Nanobody design against the BRCT domain of human DNA ligase 4

Target, the human DNA ligase 4 BRCT domain: SPLSMFRRHTVYLDSYAVINDLSTKNEGTRLAIKALELRFHGAKVVSCLAEGVSHVIIGEDHSRVADFKAFRRTFKRKFKILKESWVTDSIDKCELQEENQYLI

Starting nanobody, numbered sequentially along the chain: QVQLQESGGGLVQAGGSLRLSCAASGFTSSNGDMGWYRQAPGKEREFVAWIYNFDDDLYADSVKGRFTISRDNAKNTVYLQMNSLKPEDTAVYYCARLEFSRGGFRFYWGQGTQVTVSS

Predicted complex (target, then binder):
């Protein structure tokens, strides 16, 4: 079901740039809407990179990819790191997209 | 501005030792954890050692017993003592600092220092 397509996902949305005033003014609103969209489609969206996180969603800041990879290796985590377009495309098509082409 | 500056790299024969240093400056937080990563040509950057505080540290299996991480808080400097070096330890070694801030975290990276171990 499109309304539950993310029901088995615990998602962390990278908001580092917004919270640290390194982004455009509209980015905070955009991320809040993305979190609501994920929750509406069944995801658990968390504000803390706890052990239960299964998916990390990042935008276009390439330095953030390295940060999450280092975090994952250092603390022996298993979360997948995906482009934000995985969420957008899945919602637009009303169907959970295969992760492989979105993996970073 | 924030900066991590590595030093102490160089050329050494197998079995030898090197001591790397990483001086941190410009950070306003006193709680940053620090460590070392390395990257050999054509490979992904890999974890080497990490220090949470003077009582806690973590090592990659490949360096346990040979490498020792330590910290001098008065100088905001982290050290990596590398003993019994092997050719496979050849890499660019990067200092890393993990900073927690409102709603997130960020790794800061040094420019790297080359370590070359000859047979």
């Amino acid at each position: 079901s499109p309304l539950s397509m993310f029901r088995r996902h615990t998602v962390y949305l990278d908001s580092y740039a917004v919270i640290n005033d390194l982004s455009t003014k509209n980015e905070g609103t955009r991320l809040a809407i993305k979190a609501l969209e994920l929750r509406f489609h069944g995801a658990k969206v968390v504000s803390c990179l706890a052990e239960g996180v299964s998916h990390v969603i990042i935008g276009e800041d390439h330095s953030r990819v390295a940060d999450f990879k280092a975090f994952r290796r250092t603390f022996k985590r298993k979360f997948k790191i995906l482009k934000e377009s995985w969420v957008t495309d899945s919602i637009d098509k009303c169907e959970l997209q295969e992760e492989n082409q979105y993996l970073i | 501005q924030v900066q991590l500056q590595e030093s102490g790299g160089g050329l050494v024969q197998a079995g030898g030792s090197l001591r790397l240093s990483c001086a941190a400056s410009g950070f306003t937080s006193s709680n940053g954890d620090m460590g070392w990563y390395r990257q050999a040509p054509g490979k992904e950057r890999e974890f080497v050692a990490w220090i949470y505080n003077f009582d806690d540290d973590l090592y990659a299996d490949s360096v346990k017993g040979r490498f020792t991480i330590s910290r001098d808080n008065a100088k905001n400097t982290v050290y990596l003592q590398m003993n019994s070096l092997k050719p496979e330890d050849t890499a660019v070694y990067y200092c890393a600092r993990l900073e927690f801030s409102r709603g997130g975290f960020r790794f800061y990276w040094g420019q790297g220092t080359q370590v070359t171990v000859s047979s």

All structures and binding outcomes here were computed, not measured.

Candidate 1 put G103→Y + F105→P into CDR3 of the starting nanobody, which had no reliable pose and thus no defined contacts. The pair was predicted to be damaging. The mutant could not be placed either, leaving the loss unexplained, and the starting sequence remained the template.

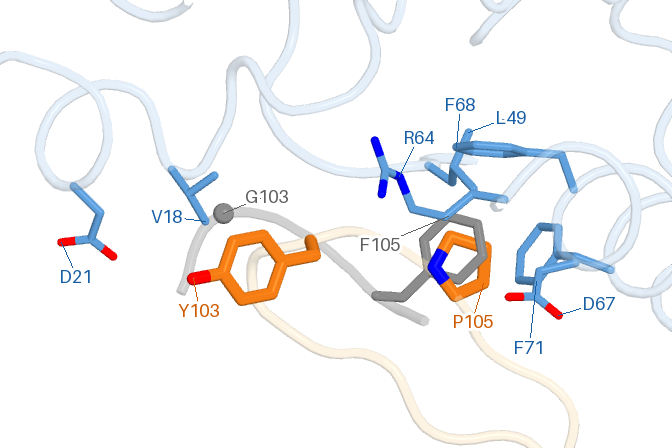
G103→Y + F105→P near target V18, L49, F68 and F71, with old side chains gray, new ones orange and target residues blue. Throughout, dashed lines are the polar contacts of just the one model drawn; the discussion ignores those that don't recur across predictions.

Candidate 2 combined Y52→D + D57→T in CDR2 with F105→P, again with no prior contacts to compare. It was predicted to bind better and became the template. P105 lay against target L49, F68 and F71, and its backbone hydrogen-bonded to target R64. The nonpolar ring plausibly suited this hydrophobic patch, although the CDR2 mutations, which made no lasting contact, may have contributed indirectly.

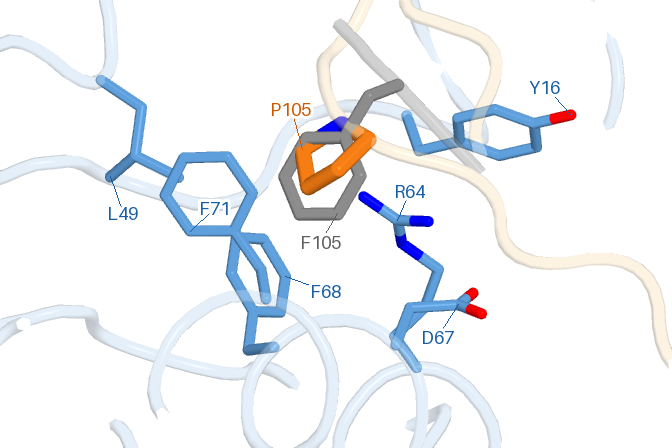
F105→P among target L49, R64, F68 and F71.

Candidate 3 carried W50→H + R102→L + R106→L + F107→M. Binder W50 had touched target T74, R102 had hydrogen-bonded to target I19 and N20, R106 had rested on target Y16, and F107 had covered target D67, A70 and F71. The result was a large predicted loss. No dependable pose remained, perhaps because so many contacting side chains changed together.

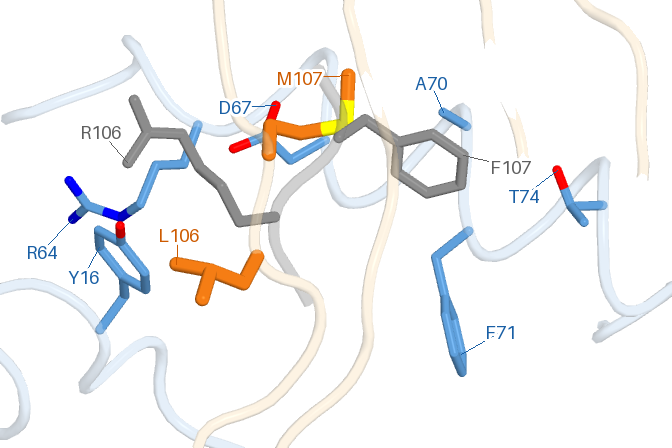
R106→L + F107→M beside target Y16, D67, A70 and F71.

Candidate 4 was D55→G + F100→R + G103→Y. Binder D55 had no stable contact, F100 had leaned on target F71, and the G103 backbone had hydrogen-bonded to target Y12 and R64. Predicted binding was worse. Y103 met target S15 and Y16, and the binder's R45 backbone bonded to target R73, but R100 only grazed target F71 and F75, and R102 lost its packing against target I19. The losses may have outweighed the additions.

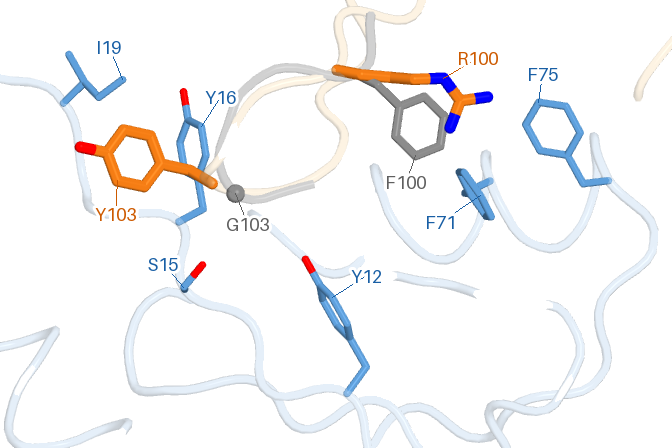
F100→R + G103→Y with target S15, Y16, F71 and F75.

Candidate 5 introduced G103→W + P105→M, replacing the glycine bonded to target Y12 and R64 and the proline on the hydrophobic patch. This was predicted to be severely damaging. The nanobody had no convincing placement. A bulky indole and a flexible methionine together may have disturbed the CDR3 turn.

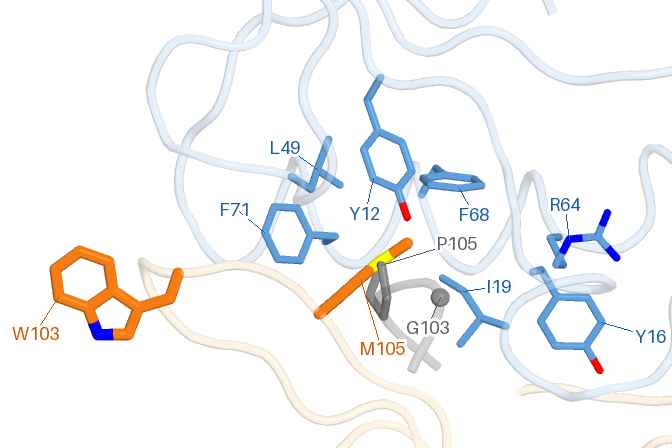
G103→W + P105→M near target Y12, L49, R64, F68 and F71.

Candidate 6 made N31→R + F100→R + G103→Y. Binder N31, in CDR1, had no regular partner, while F100 had touched target F71 and G103 target Y12 and R64. A predicted loss followed. The pose was too uncertain to show why.

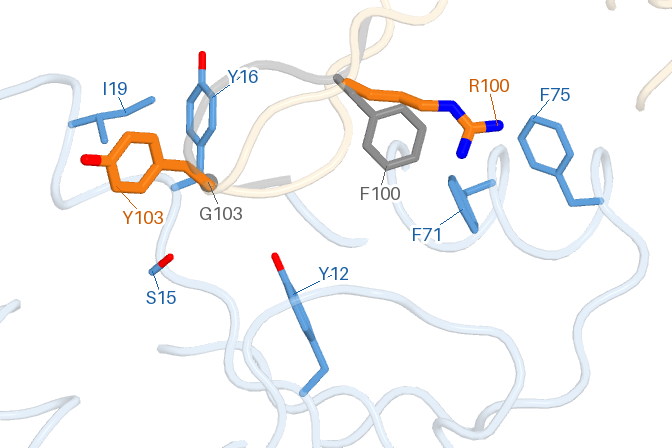
F100→R + G103→Y near target Y12, Y16, F71 and F75.

Candidate 7 carried N53→R + D55→G + D56→T + P105→F. Of the old residues, only P105 had consistently engaged the target. The set was predicted to be tolerated, with essentially no change, and the template was kept. F105 covered the same patch plus target D67 and preserved the backbone bond to target R64. Framework contacts shifted, while binder F100 and R102 lost packing. Either ring apparently could serve at 105, so proline alone need not explain candidate 2.

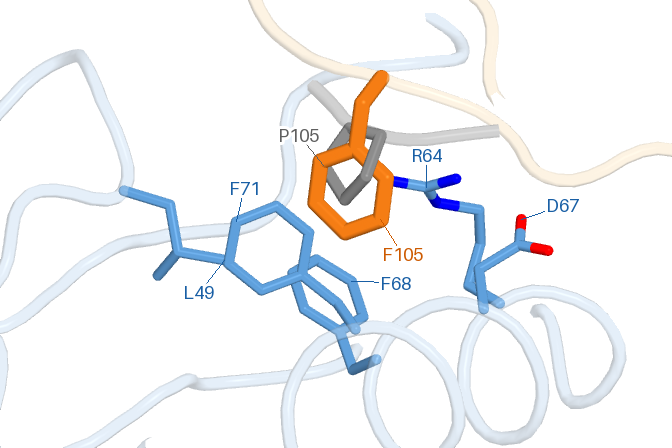
P105→F among target L49, R64, D67, F68 and F71.

Candidate 8 paired D56→S + F100→R. Binder D56 had made no lasting contact, and F100 had rested on target F71. The pair was predicted to be advantageous and was carried forward. S56 stayed unengaged, R100 merely brushed target F71 and F75, and binder W109 lost its contact with target A70. These contacts did not explain the gain.

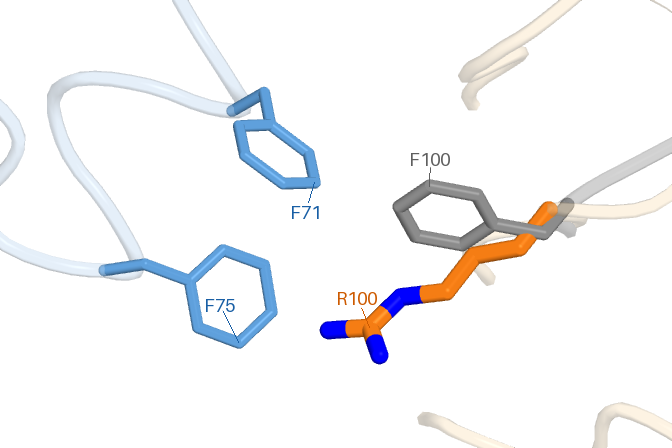
F100→R beside target F71 and F75.

Candidate 9 applied P105→E + F107→L to the new template, in which P105 had covered target L49, F68 and F71, and F107 target D67, A70 and F71. It was predicted to bind far worse. No trustworthy pose emerged. Burying a carboxylate among hydrophobic residues was a likely cost, and losing the aromatic ring at 107 may have added to it.

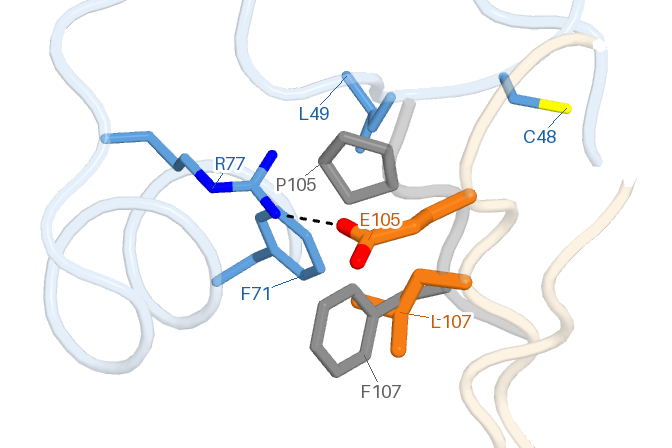
P105→E + F107→L near target L49 and F71, with the old binder overlaid on the new pose.

Candidate 10 was N31→R + G103→Y + F107→Y. Binder N31 had lacked a steady partner, G103 had hydrogen-bonded to target Y12, and F107 had lain on the target helix at D67, A70 and F71. The predicted loss was large, and the pose became unreliable. The added hydroxyl at 107 may have fitted poorly against the helix, though that mutation was not tested alone.

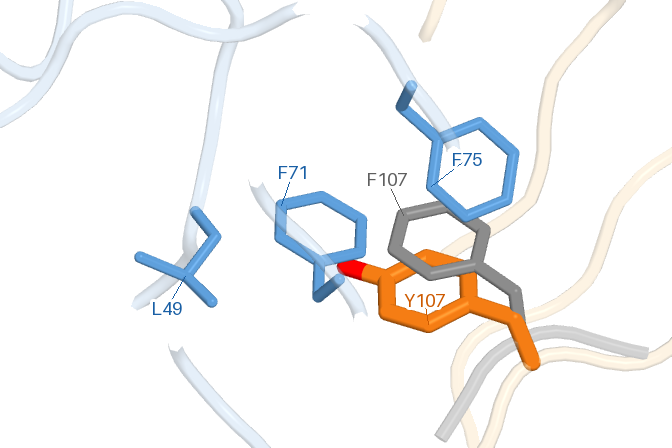
F107→Y near target L49, F71 and F75, with the old binder overlaid on the new pose.

Candidate 11 combined W50→H + R102→S + G103→I + P105→M. On the target side, the tryptophan had contacted T74 and F75, the arginine I19 and N20, the glycine Y12, and the proline the hydrophobic patch. The combination was predicted to be highly damaging, with no credible placement. It shared W50→H with candidate 3 and P105→M with candidate 5, which cast suspicion on both without isolating either.

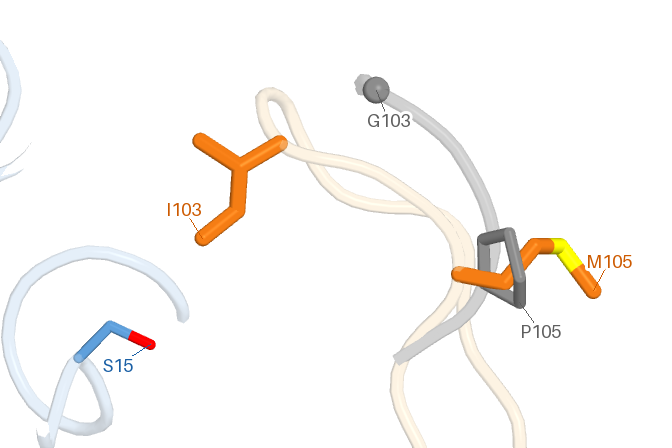
G103→I + P105→M near target S15, with the old binder overlaid on the new pose.

Candidate 12 made S29→F + N31→R + D33→E + G103→Y. Binder S29 and N31 had no persistent contacts, D33 had grazed target F75, and G103 had bonded to target Y12. A large predicted gain made this the template. Y103 formed backbone-to-backbone hydrogen bonds with target S15 and Y16 and nestled against both, along with V18 and I19. Binder R100 settled onto target F71, R102 lost its bond to target N20, and CDR1 gained no contacts. Tyrosine's broad ring probably helped anchor the loop, but its presence in earlier losing candidates suggested a dependence on the surrounding sequence.

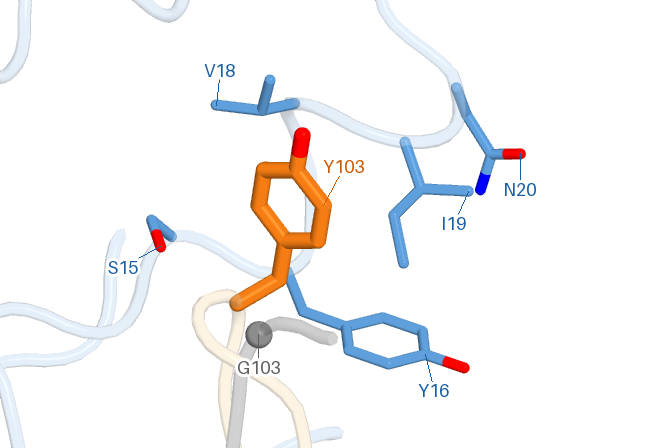
G103→Y beside target S15, Y16, V18 and I19.

Candidate 13 introduced F54→G + D55→G at two CDR2 positions without stable target contacts. It was predicted to bind slightly better and was adopted. Neither glycine engaged the target, but binder D61 gained a salt bridge to target K76 and R100 extended onto target F75, while Y37 lost its hydrogen bond to the target A70 backbone. A more flexible CDR2 may have allowed a small adjustment in fit.

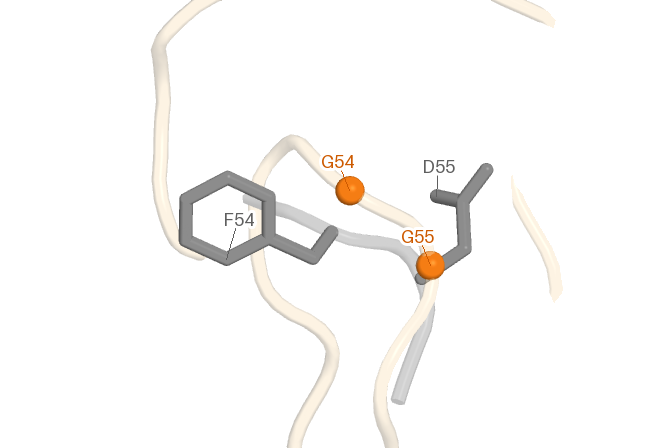
F54→G + D55→G, with no target residue near enough to draw.

Candidate 14 carried R100→V + R102→I + P105→E. Binder R100 had lain across target F71 and F75, R102 had only skimmed target Y12, S15 and S47, and P105 had occupied the hydrophobic patch. Predicted binding fell sharply, and no pose could be trusted. As in candidate 9, a charge at 105 was a plausible cause, though removing the arginines may also have mattered.

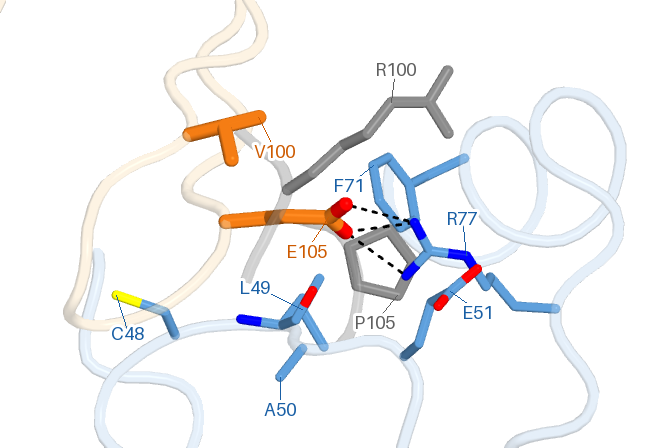
R100→V + P105→E near target L49, E51 and F71, with the old binder overlaid on the new pose.

Candidate 15 was F29→S + R100→F + Y103→G. Binder F29 had no regular partner, R100 had covered target F71 and F75, and Y103 had spanned target S15, Y16, V18 and I19. These reversions were predicted to be strongly damaging. G103 made only a backbone bond to target Y12, and F100 reached target F71 but not F75. Binder L58, D61 and G104 lost contacts, which new ones, including a salt bridge from R106 to target D67, apparently did not offset. This supported a role for Y103 without separating it from the other two positions.

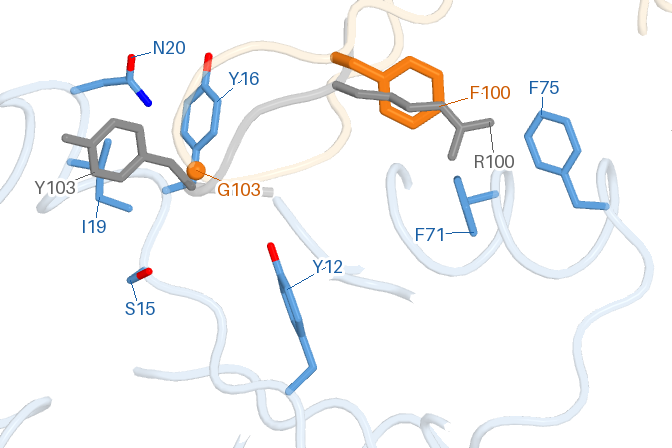
R100→F + Y103→G with target Y12, S15, Y16, I19, F71 and F75.

Candidate 13 was the best design overall, with a confidently modelled interface and far better predicted binding than the start. It carried S29→F + N31→R + D33→E + Y52→D + F54→G + D55→G + D56→S + D57→T + F100→R + G103→Y + F105→P.

Final sequence: QVQLQESGGGLVQAGGSLRLSCAASGFTFSRGEMGWYRQAPGKEREFVAWIDNGGSTLYADSVKGRFTISRDNAKNTVYLQMNSLKPEDTAVYYCARLERSRYGPRFYWGQGTQVTVSS

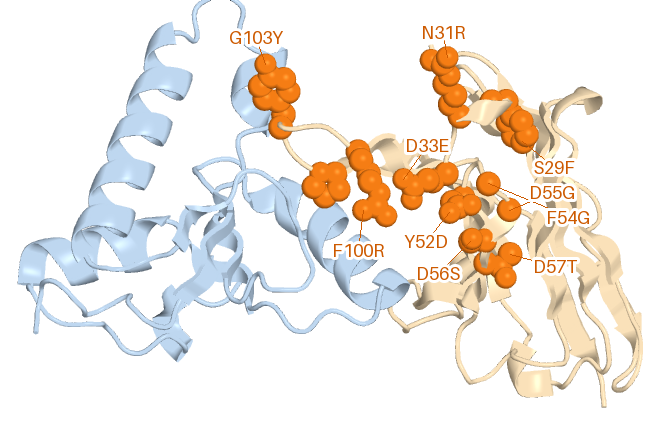
The final complex, with the target pale blue, the binder pale orange and side chains that differ from the start as orange spheres.

The predictions favored an interface carried by CDR3. They preferred a nonpolar ring at binder 105, proline or, in one combination, phenylalanine, against target L49, F68 and F71, and phenylalanine at 107 against target D67, A70 and F71. Tyrosine at 103 suited the target stretch from S15 to I19, though it gave a gain only alongside F29, R31 and E33. Binder L98 and the long side chain of R100 covered target F71 and F75, R106 engaged target Y16, and the loop's backbone hydrogen-bonded to target Y12, S15, Y16, R64 and D67.

Outside CDR3, the favored model placed hydrophobic binder F47, W50 and L58 along target R73 to F75. Binder Y37 hydrogen-bonded to target T74, and acidic E44 and D61 paired with target R73 and K76. Small residues were accommodated at binder 54 to 56. The predictions disfavored combinations that put glutamate or methionine at 105, replaced F107 or R102, or shrank W50 to histidine, although none of these mutations was tested alone.